Editing a minibinder against a DUF309 protein

An arginine on one of the target's helices stood out at this site, its side chain and backbone engaged by different helices of the binder. The target was a DUF309 domain-containing protein from Chloroflexota, and the starting design was an 85-residue minibinder. All structures and binding changes were computed, with nothing measured at the bench.

Target sequence: MSESQQVSVIVGFVADLIFATRIEDVAQRLGYRMVWIERLAQPSSAAEDLPVRQLAEHLVGPGAALIDRLTALRPALILFDLGNPEIPWREWVALLKSVPATRRYPVVCYGSHVDAATLLDAEHAGADAVLPRSRFMADLPALIQQYARNVDFEALVQTCQEPLSPRARHGIELFNKGEYFEAHEVLEQAWNEDETPGRELYRAILQVAVAYLQIERGNYSGALKMFLRMRQWIDPLPELCRGVEVAQLRADARRVYDQILALGRASIAEFDRSMFQPVRYTIPSDFTGEP

Starting binder: MKMSEKEVLEEVRYEIDEFARKHGNSPNFSRPMRKFGENLEEYLKENGVDEELQQDFSIAIKLSDDPDDLADDIKYLIDNYLERR

Predicted starting complex, target first:
């Protein structure tokens, strides 16, 4: 139960302990914590022989475990050592860059300068940068600064202390009436009008609204895709933001997502709409008339 | 000469696939994608496509991250709509 868990994370898949130590030293000096993932314990190949990208919207098995692990970590940057025989980097890079929950995470790969085919394969898999190992190490501080995607958590927490805008409140009221299309329109306007990091609260809520709307309209694939897409925006928010109980919103959305996965495409029409919970919020209304 | 709604939607499917193939790997897809979205919305309105489906297309255009993402969304919407007919 540490408040320091808001430190930006770099996830790395490396084989060489000395090399990993060098990477960790650089990352620490730049304010990042390294997390090393050695392997996932789900070797099942029960998934169909479809290309990974065609399965991105409905993930099961080892790919789902990787996505869940990475979205929980919310990495600023992902590093792959292409010389690591224990990691199916070709499959994993392609997966990460095709799935809406993870495709925006920067991926940098490095490998042997004499293995041009492997370096090219990593580029084709979708890596954002691929470098020979010596160049990677020489440029590592600059690469982190260039590719790492940071969330200014201090600014986010600070602007989450502001009140909901009147337009955002209206959008939430529409959401709570089950008017999800209208809620998304109003919340998008509220998001456009706000130039602070706290505006992402409105994006998170409107994406939940769209996911629920997709379920009402029987669009299984669209709903799954939206639940995966929203993780990038809802997960970084504080548990309470502008009076909204974000922790509860995340839990409610996760319960809906788990239920449609369990039902499957053929049974989406059987989804119990009573599972759609309202957004819980409080308004410091005695503060709106400020003297 | 008037196309049926299904014919309109199949043309949209073809056009979005071609758009994604052309721009999916482009680093400068944002402007072409915005223009494609505007043209698509106008095309659907002019051909009297179901208003609820028009709403769903508008959402997809606003929320999609890139041309491949948009193509997936549009095709899922078309498939879902036509299956219920």
């Amino acid at each position: 139960m540490s408040e320091s868990q808001q430190v930006s994370v770099i996830v790395g898949f490396v084989a060489d302990l000395i090399f990993a130590t060098r990477i960790e030293d650089v990352a620490q000096r730049l304010g990042y914590r390294m997390v090393w993932i050695e392997r996932l314990a789900q070797p099942s190949s029960a998934a169909e022989d479809l290309p990974v990208r065609q399965l991105a919207e409905h993930l099961v098995g080892p790919g789902a475990a990787l996505i869940d692990r990475l979205t929980a970590l919310r990495p600023a940057l992902i590093l792959f050592d292409l010389g690591n025989p224990e990691i199916p980097w070709r499959e994993w890079v392609a997966l990460l860059k095709s799935v809406p929950a993870t495709r925006r995470y920067p991926v940098v790969c490095y490998g042997s300068h004499v293995d041009a085919a492997t370096l090219l394969d990593a580029e084709h898999a979708g890596a954002d940068a691929v470098l020979p190992r010596s160049r990677f190490m020489a440029d590592l501080p600059a690469l982190i600064q260039q590719y790492a995607r940071n969330v200014d958590f201090e600014a986010l927490v600070q602007t989450c202390q502001e009140p909901l805008s009147p337009r955002a409140r209206h959008g939430i009221e529409l959401f709570n009436k089950g008017e999800y299309f209208e809620a998304h329109e109003v919340l998008e306007q509220a998001w456009n009008e706000d130039e602070t990091p706290g505006r992402e609260l409105y994006r998170a809520i409107l994406q939940v609204a769209v996911a629920y709307l997709q379920i009402e309209r029987g669009n299984y694939s669209g709903a799954l895709k939206m639940f995966l897409r929203m993780r990038q925006w809802i997960d970084p928010l504080p548990e309470l933001c502008r009076g909204v109980e974000v922790a509860q919103l995340r839990a409610d959305a996760r319960r809906v997502y788990d239920q449609i996965l369990a039902l499957g495409r053929a049974s989406i029409a059987e989804f119990d709409r009573s599972m759609f919970q309202p957004v819980r919020y409080t308004i410091p209304s005695d503060f709106t008339g400020e003297p | 000469m008037k196309m049926s709604e299904k014919e309109v939607l199949e043309e949209v499917r073809y056009e979005i696939d071609e758009f994604a193939r052309k721009h999916g790997n482009s680093p400068n897809f944002s402007r072409p994608m915005r223009k494609f979205g505007e043209n698509l919305e106008e095309y659907l309105k002019e051909n009297g496509v179901d208003e609820e489906l028009q709403q769903d297309f508008s959402i997809a255009i606003k929320l999609s991250d890139d041309p491949d993402d948009l193509a997936d969304d549009i095709k899922y919407l078309i498939d879902n709509y036509l299956e219920r007919r």

That arginine was Arg217; like every residue numbered above 100 here, it belonged to the target. The binder's third helix ran past it and across a largely hydrophobic patch, while the following loop and fourth helix presented acidic side chains to Arg103, Arg104, Lys225 and Arg229. Each candidate was made from the current lead, initially the starting design.

1. The binder was changed by Gln55 to Glu and Leu63 to Met, both in the third helix. Gln55 had rested against Phe181 and hydrogen-bonded to Arg217, while Leu63 had touched Leu206, Val210 and Met226. What followed for predicted binding was impairment. No reliable pose emerged, and neither edit could be blamed separately.

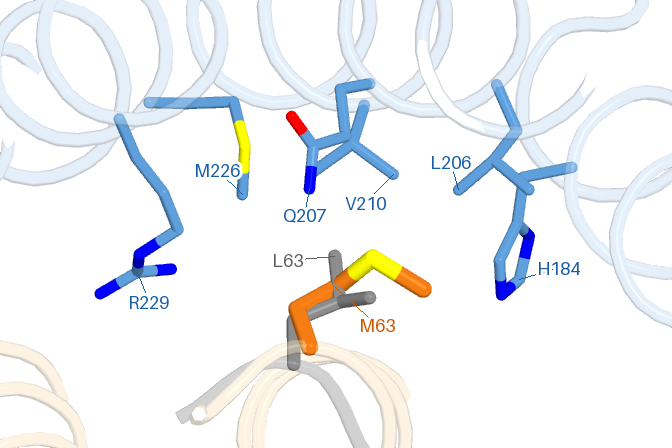
Leu63 to Met near target Leu206, Val210 and Met226, with the old side chain gray, the new one orange and target residues blue. Here and below, any dashes link polar atoms that lie close in one sampled model; a bond that most other predictions lack is treated as absent in the text.

2. Asp65 to Asn altered a loop residue that had formed a salt bridge with Arg104. What it produced was much weaker predicted binding. The binder could not be placed with confidence, but since Asn is nearly the same size as Asp, the lost negative charge was the likely cause.

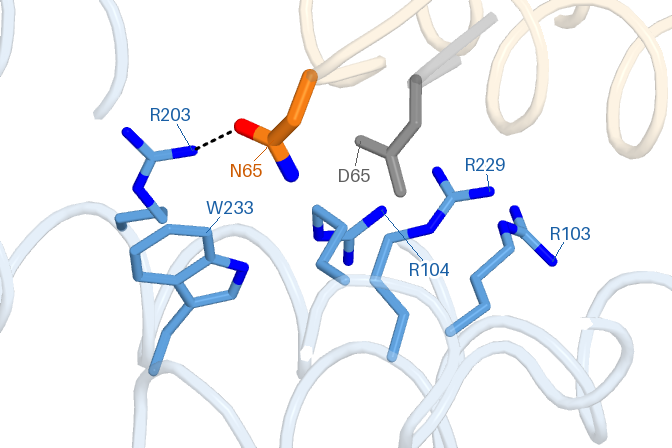
Asp65 to Asn near target Arg103, Arg104 and Arg229.

3. Glu52 to Pro replaced a third-helix residue that had lain against Arg217 and paired with its charge. Per the model, this probably lowered affinity sharply. The new contacts were uncertain, though proline cannot form that salt bridge and may also have disturbed the helix.

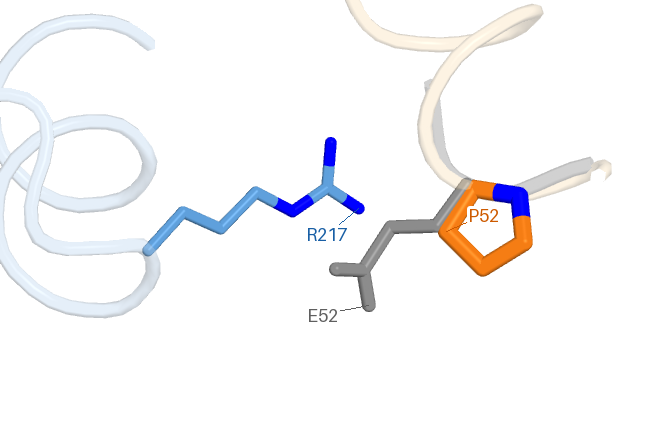
Glu52 to Pro beside target Arg217, overlaid on the earlier design's pose.

4. Asp56 to Tyr and Lys62 to Arg changed the third helix's salt-bridge partners for Arg217 and Glu188, respectively. Together they seemed to hurt predicted binding badly, leaving no trustworthy pose. Tyr removed a charge and Arg reshaped one, but their effects could not be separated.

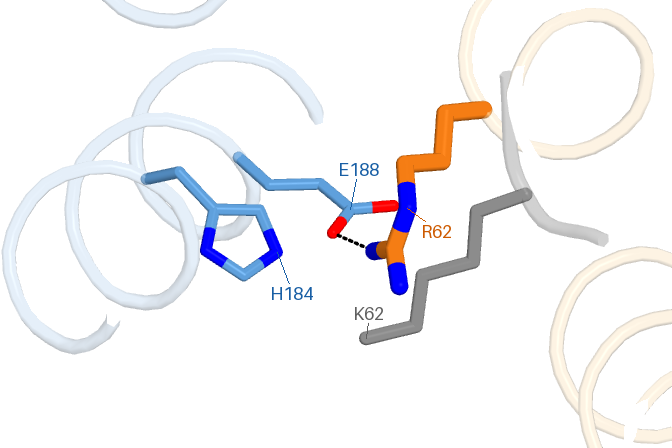
Lys62 to Arg near target His184 and Glu188.

5. The binder was changed by Ile59 to Tyr and Leu63 to Ile. Ile59 had nestled against Phe181, His184 and Val210, a helical turn from where Leu63 met Leu206, Val210 and Met226. What followed was a large predicted impairment, with the pose unresolved. Tyr may have crowded the patch, or Ile may have fitted it poorly.

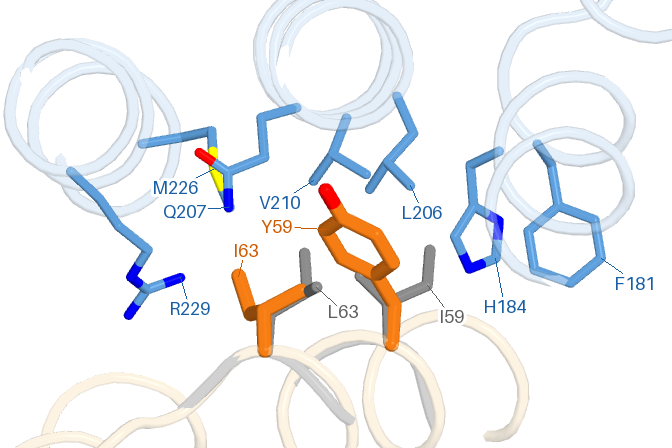
Ile59 to Tyr and Leu63 to Ile, overlaid on the earlier design's pose near target Phe181, His184, Val210 and Met226.

6. Asp65 to Glu lengthened the loop's partner for Arg104 by one carbon. What this produced was much tighter predicted binding, and the candidate became the current lead. Glu65 lay against Arg104 and hydrogen-bonded to Gln232, although the salt bridge was no longer seen; binder Tyr76 also gained contact with Lys225. Taken with the Asn result, this suggested that the position suited a negative charge with longer reach.

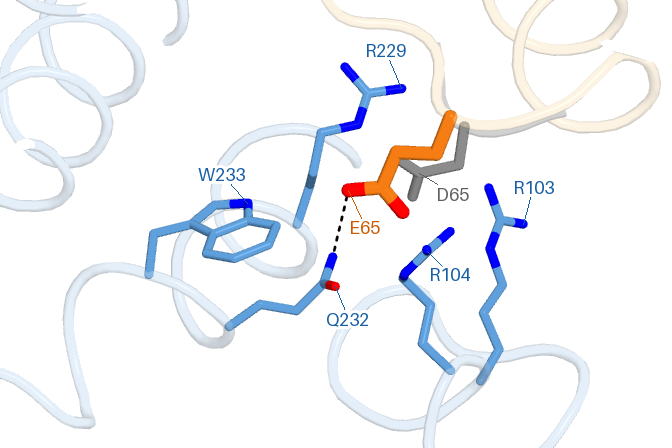
Asp65 to Glu among target Arg103, Arg104, Gln232 and Trp233.

7. Lys62 to Gln neutralized a side chain that, in the current lead, bridged to Glu188 and hydrogen-bonded to His184. Per the model, affinity probably fell steeply. Gln62 kept only the His184 bond. Binder Asp56 gained a hydrogen bond to Gln214, but Leu63 lost Val210, Asp72 lost Lys225 and Asn80 lost the Arg217 backbone. Removing the charge pair may have loosened this particular design more widely.

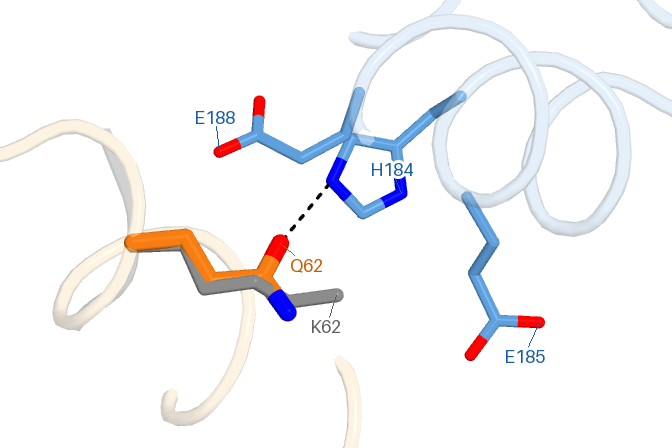
Lys62 to Gln near target His184, Glu185 and Glu188.

8. Leu63 to Ile, now alone, moved the branch point of the side chain touching Leu206, Val210 and Met226. It seemed to hurt predicted binding greatly. Ile63 kept Met226 and met Arg229 but left Leu206 and Val210, and binder Lys62 and Asn80 lost hydrogen bonds. Branching nearer the backbone probably covered the hydrophobic patch less well in this setting.

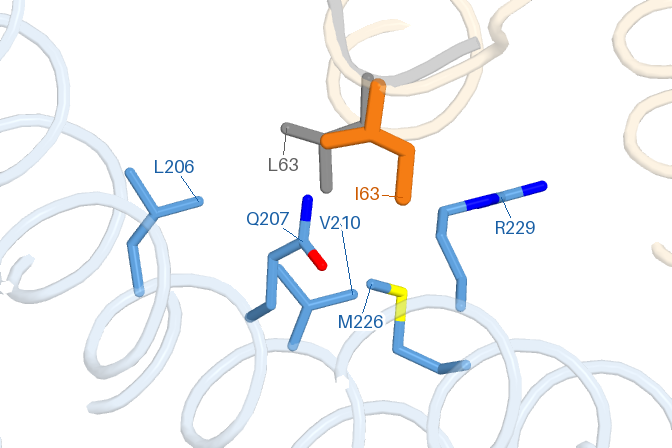
Leu63 to Ile among target Leu206, Val210, Met226 and Arg229.

9. The binder was changed by Lys62 to His, at the position that had engaged His184 and Glu188. Severe impairment of predicted binding followed. There was no dependable pose to inspect, but histidine, shorter and mostly uncharged, was plausibly a poor partner for Glu188.

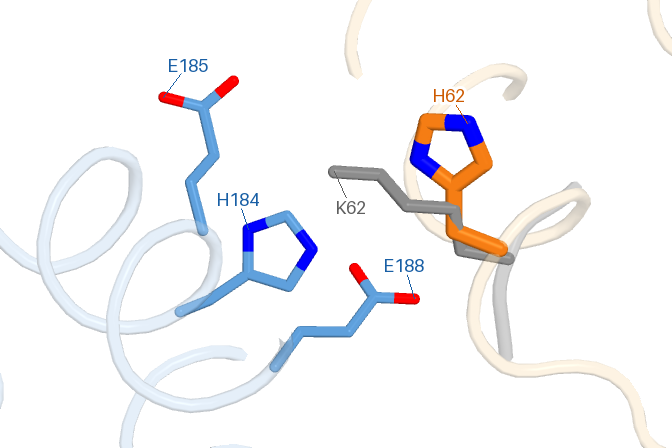
Lys62 to His near target His184, Glu185 and Glu188.

10. Leu63 to Tyr put an aromatic ring where leucine had met Leu206, Val210 and Met226. What it produced was far weaker modelled binding. Tyr63 touched His184, Leu206, Met226 and Arg229 but missed Val210. Although binder Glu52 gained a backbone hydrogen bond with Arg217, Glu65 lost its bond to Gln232, and Asp69 and Asp72 lost interactions with Lys225. The bulky ring may have shifted the neighboring polar interface.

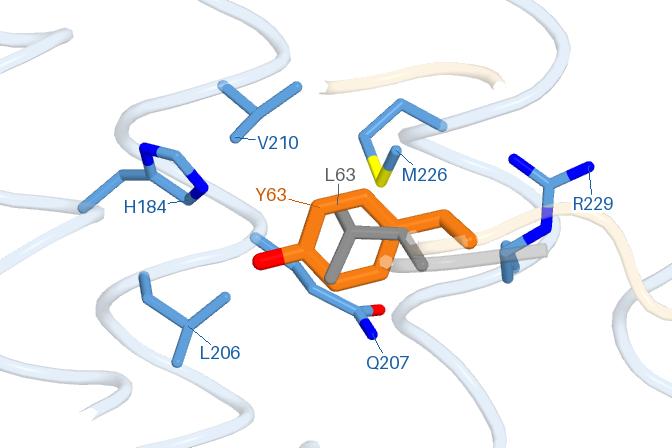
Leu63 to Tyr among target His184, Leu206, Val210, Met226 and Arg229.

11. Asp66 to Ala trimmed a loop residue that only grazed Arg103 in the current lead. Per the model, this probably lowered affinity a great deal. Ala66 grazed Arg103 too, so local contacts did not explain the result. Binder Asp69, Asp72 and Tyr76 all lost interactions with Lys225, hinting that the loop helped position the fourth helix.

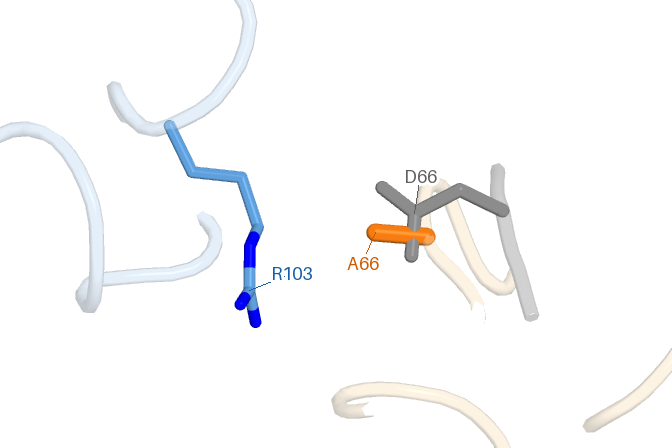
Asp66 to Ala beside target Arg103.

12. Leu63 to Ile was paired with Tyr76 to Asn. Leu63 had covered Leu206, Val210 and Met226, and Tyr76, in the fourth helix, had leaned on Ser221 and Lys225. The pair seemed to help predicted binding, and this candidate became the current lead. Ile63 touched Val210, Met226 and Arg229, while Asn76 hydrogen-bonded to Asn219. Binder Glu52, Asp56 and Glu65 gained interactions with Arg217, Gln214 and Arg103, respectively, as some with His184 and Lys225 disappeared. Only Asn76 distinguished this from candidate 8, so the smaller polar residue perhaps let the Ile63 binder settle differently. Whether Ile63 itself helped remained unknown.

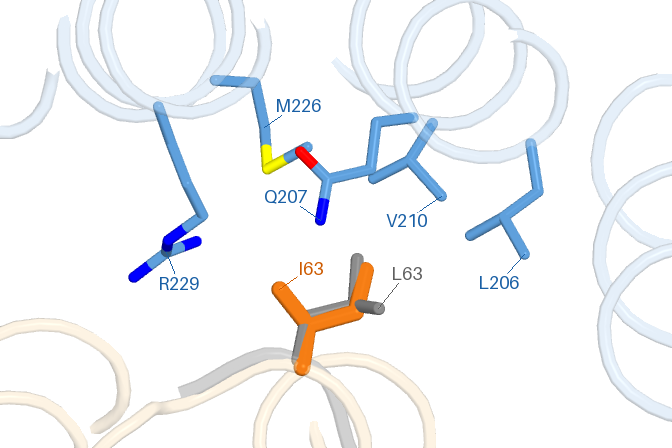
Leu63 to Ile near target Val210, Met226 and Arg229.

13. Glu52 to Pro came with Leu77 to Ile. Glu52 had held Arg217 through packing, a salt bridge and a backbone hydrogen bond; Leu77, in the fourth helix, had merely brushed Gln214 and Asn219. What followed was heavily impaired predicted binding. Pro52 kept only the backbone bond, and Ile77 brushed Asn219. Binder Lys62 switched from Glu188 to Glu185, and Ile63 lost Val210. Candidate 3 made proline the likelier culprit, though on an earlier design.

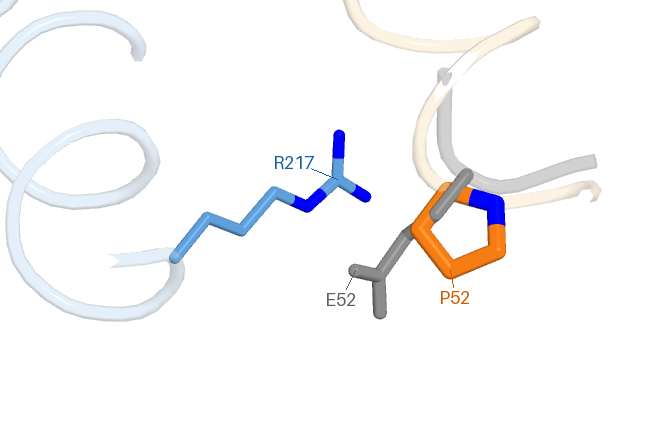
Glu52 to Pro beside target Arg217.

14. Ser64 to Tyr and Asp66 to Tyr enlarged loop residues, the first having scarcely reached Arg229 and the second having bridged to Arg103. What they produced was much weaker computed binding. Tyr64 lay against Lys225 and Tyr66 against Arg103. Binder Asp68 picked up a salt bridge to Arg103, but Glu65 lost its links to Arg103 and Gln232. Added bulk, lost charge or both could have been responsible.

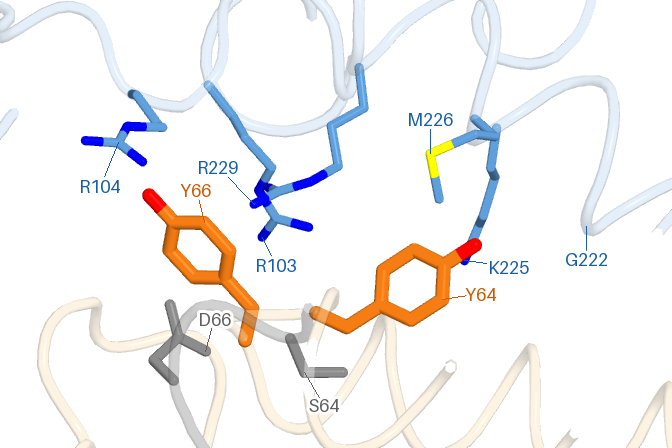
Ser64 to Tyr and Asp66 to Tyr near target Arg103, Lys225 and Arg229.

15. Lys62 to Gln and Leu77 to Ile replaced the partner of Glu188 and the residue skimming Gln214 and Asn219. Per the model, they probably left affinity about the same, and the current lead stayed. Gln62 hydrogen-bonded to His184, Ile77 skimmed Asn219, and binder Asp56 lost its bond to Gln214. The contrast with candidate 7 suggested that the need for the Glu188 salt bridge depended on the rest of the binder.

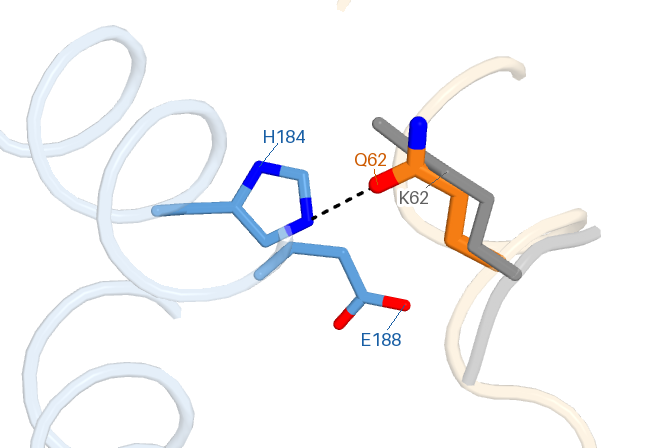
Lys62 to Gln near target His184 and Glu188.

The best design overall was candidate 12, which carried Leu63 to Ile, Asp65 to Glu and Tyr76 to Asn. Its interface was modelled with confidence, and its predicted binding was far better than the starting design's.

Final binder: MKMSEKEVLEEVRYEIDEFARKHGNSPNFSRPMRKFGENLEEYLKENGVDEELQQDFSIAIKISEDPDDLADDIKNLIDNYLERR

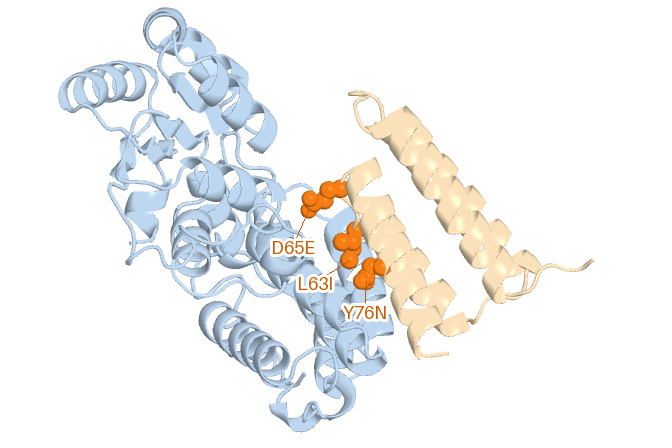
The final complex, with the target pale blue, the binder pale orange and the edited side chains Ile63, Glu65 and Asn76 as orange spheres.

The predictions favored a compact hydrophobic center flanked by acids. At the center, binder Ile59 and Ile63 covered target Phe181, Val210 and Met226, although Ile63 was favored only alongside the small, polar Asn76. On one side, binder Glu52, Gln55 and Asp56 held Arg217. On the other, the long acidic Glu65 reached Arg103, Arg104 and Gln232, with Asp66 beside it. Binder Asp69, Asp72 and Asp73, never edited, paired with the basic patch of Lys225 and Arg229. Lysine was the safest choice at position 62, opposite Glu188, though Gln was tolerated in one combination. The predictions disfavored neutralizing loop positions 65 or 66, placing proline at 52, and every candidate that introduced tyrosine into the third helix or the loop.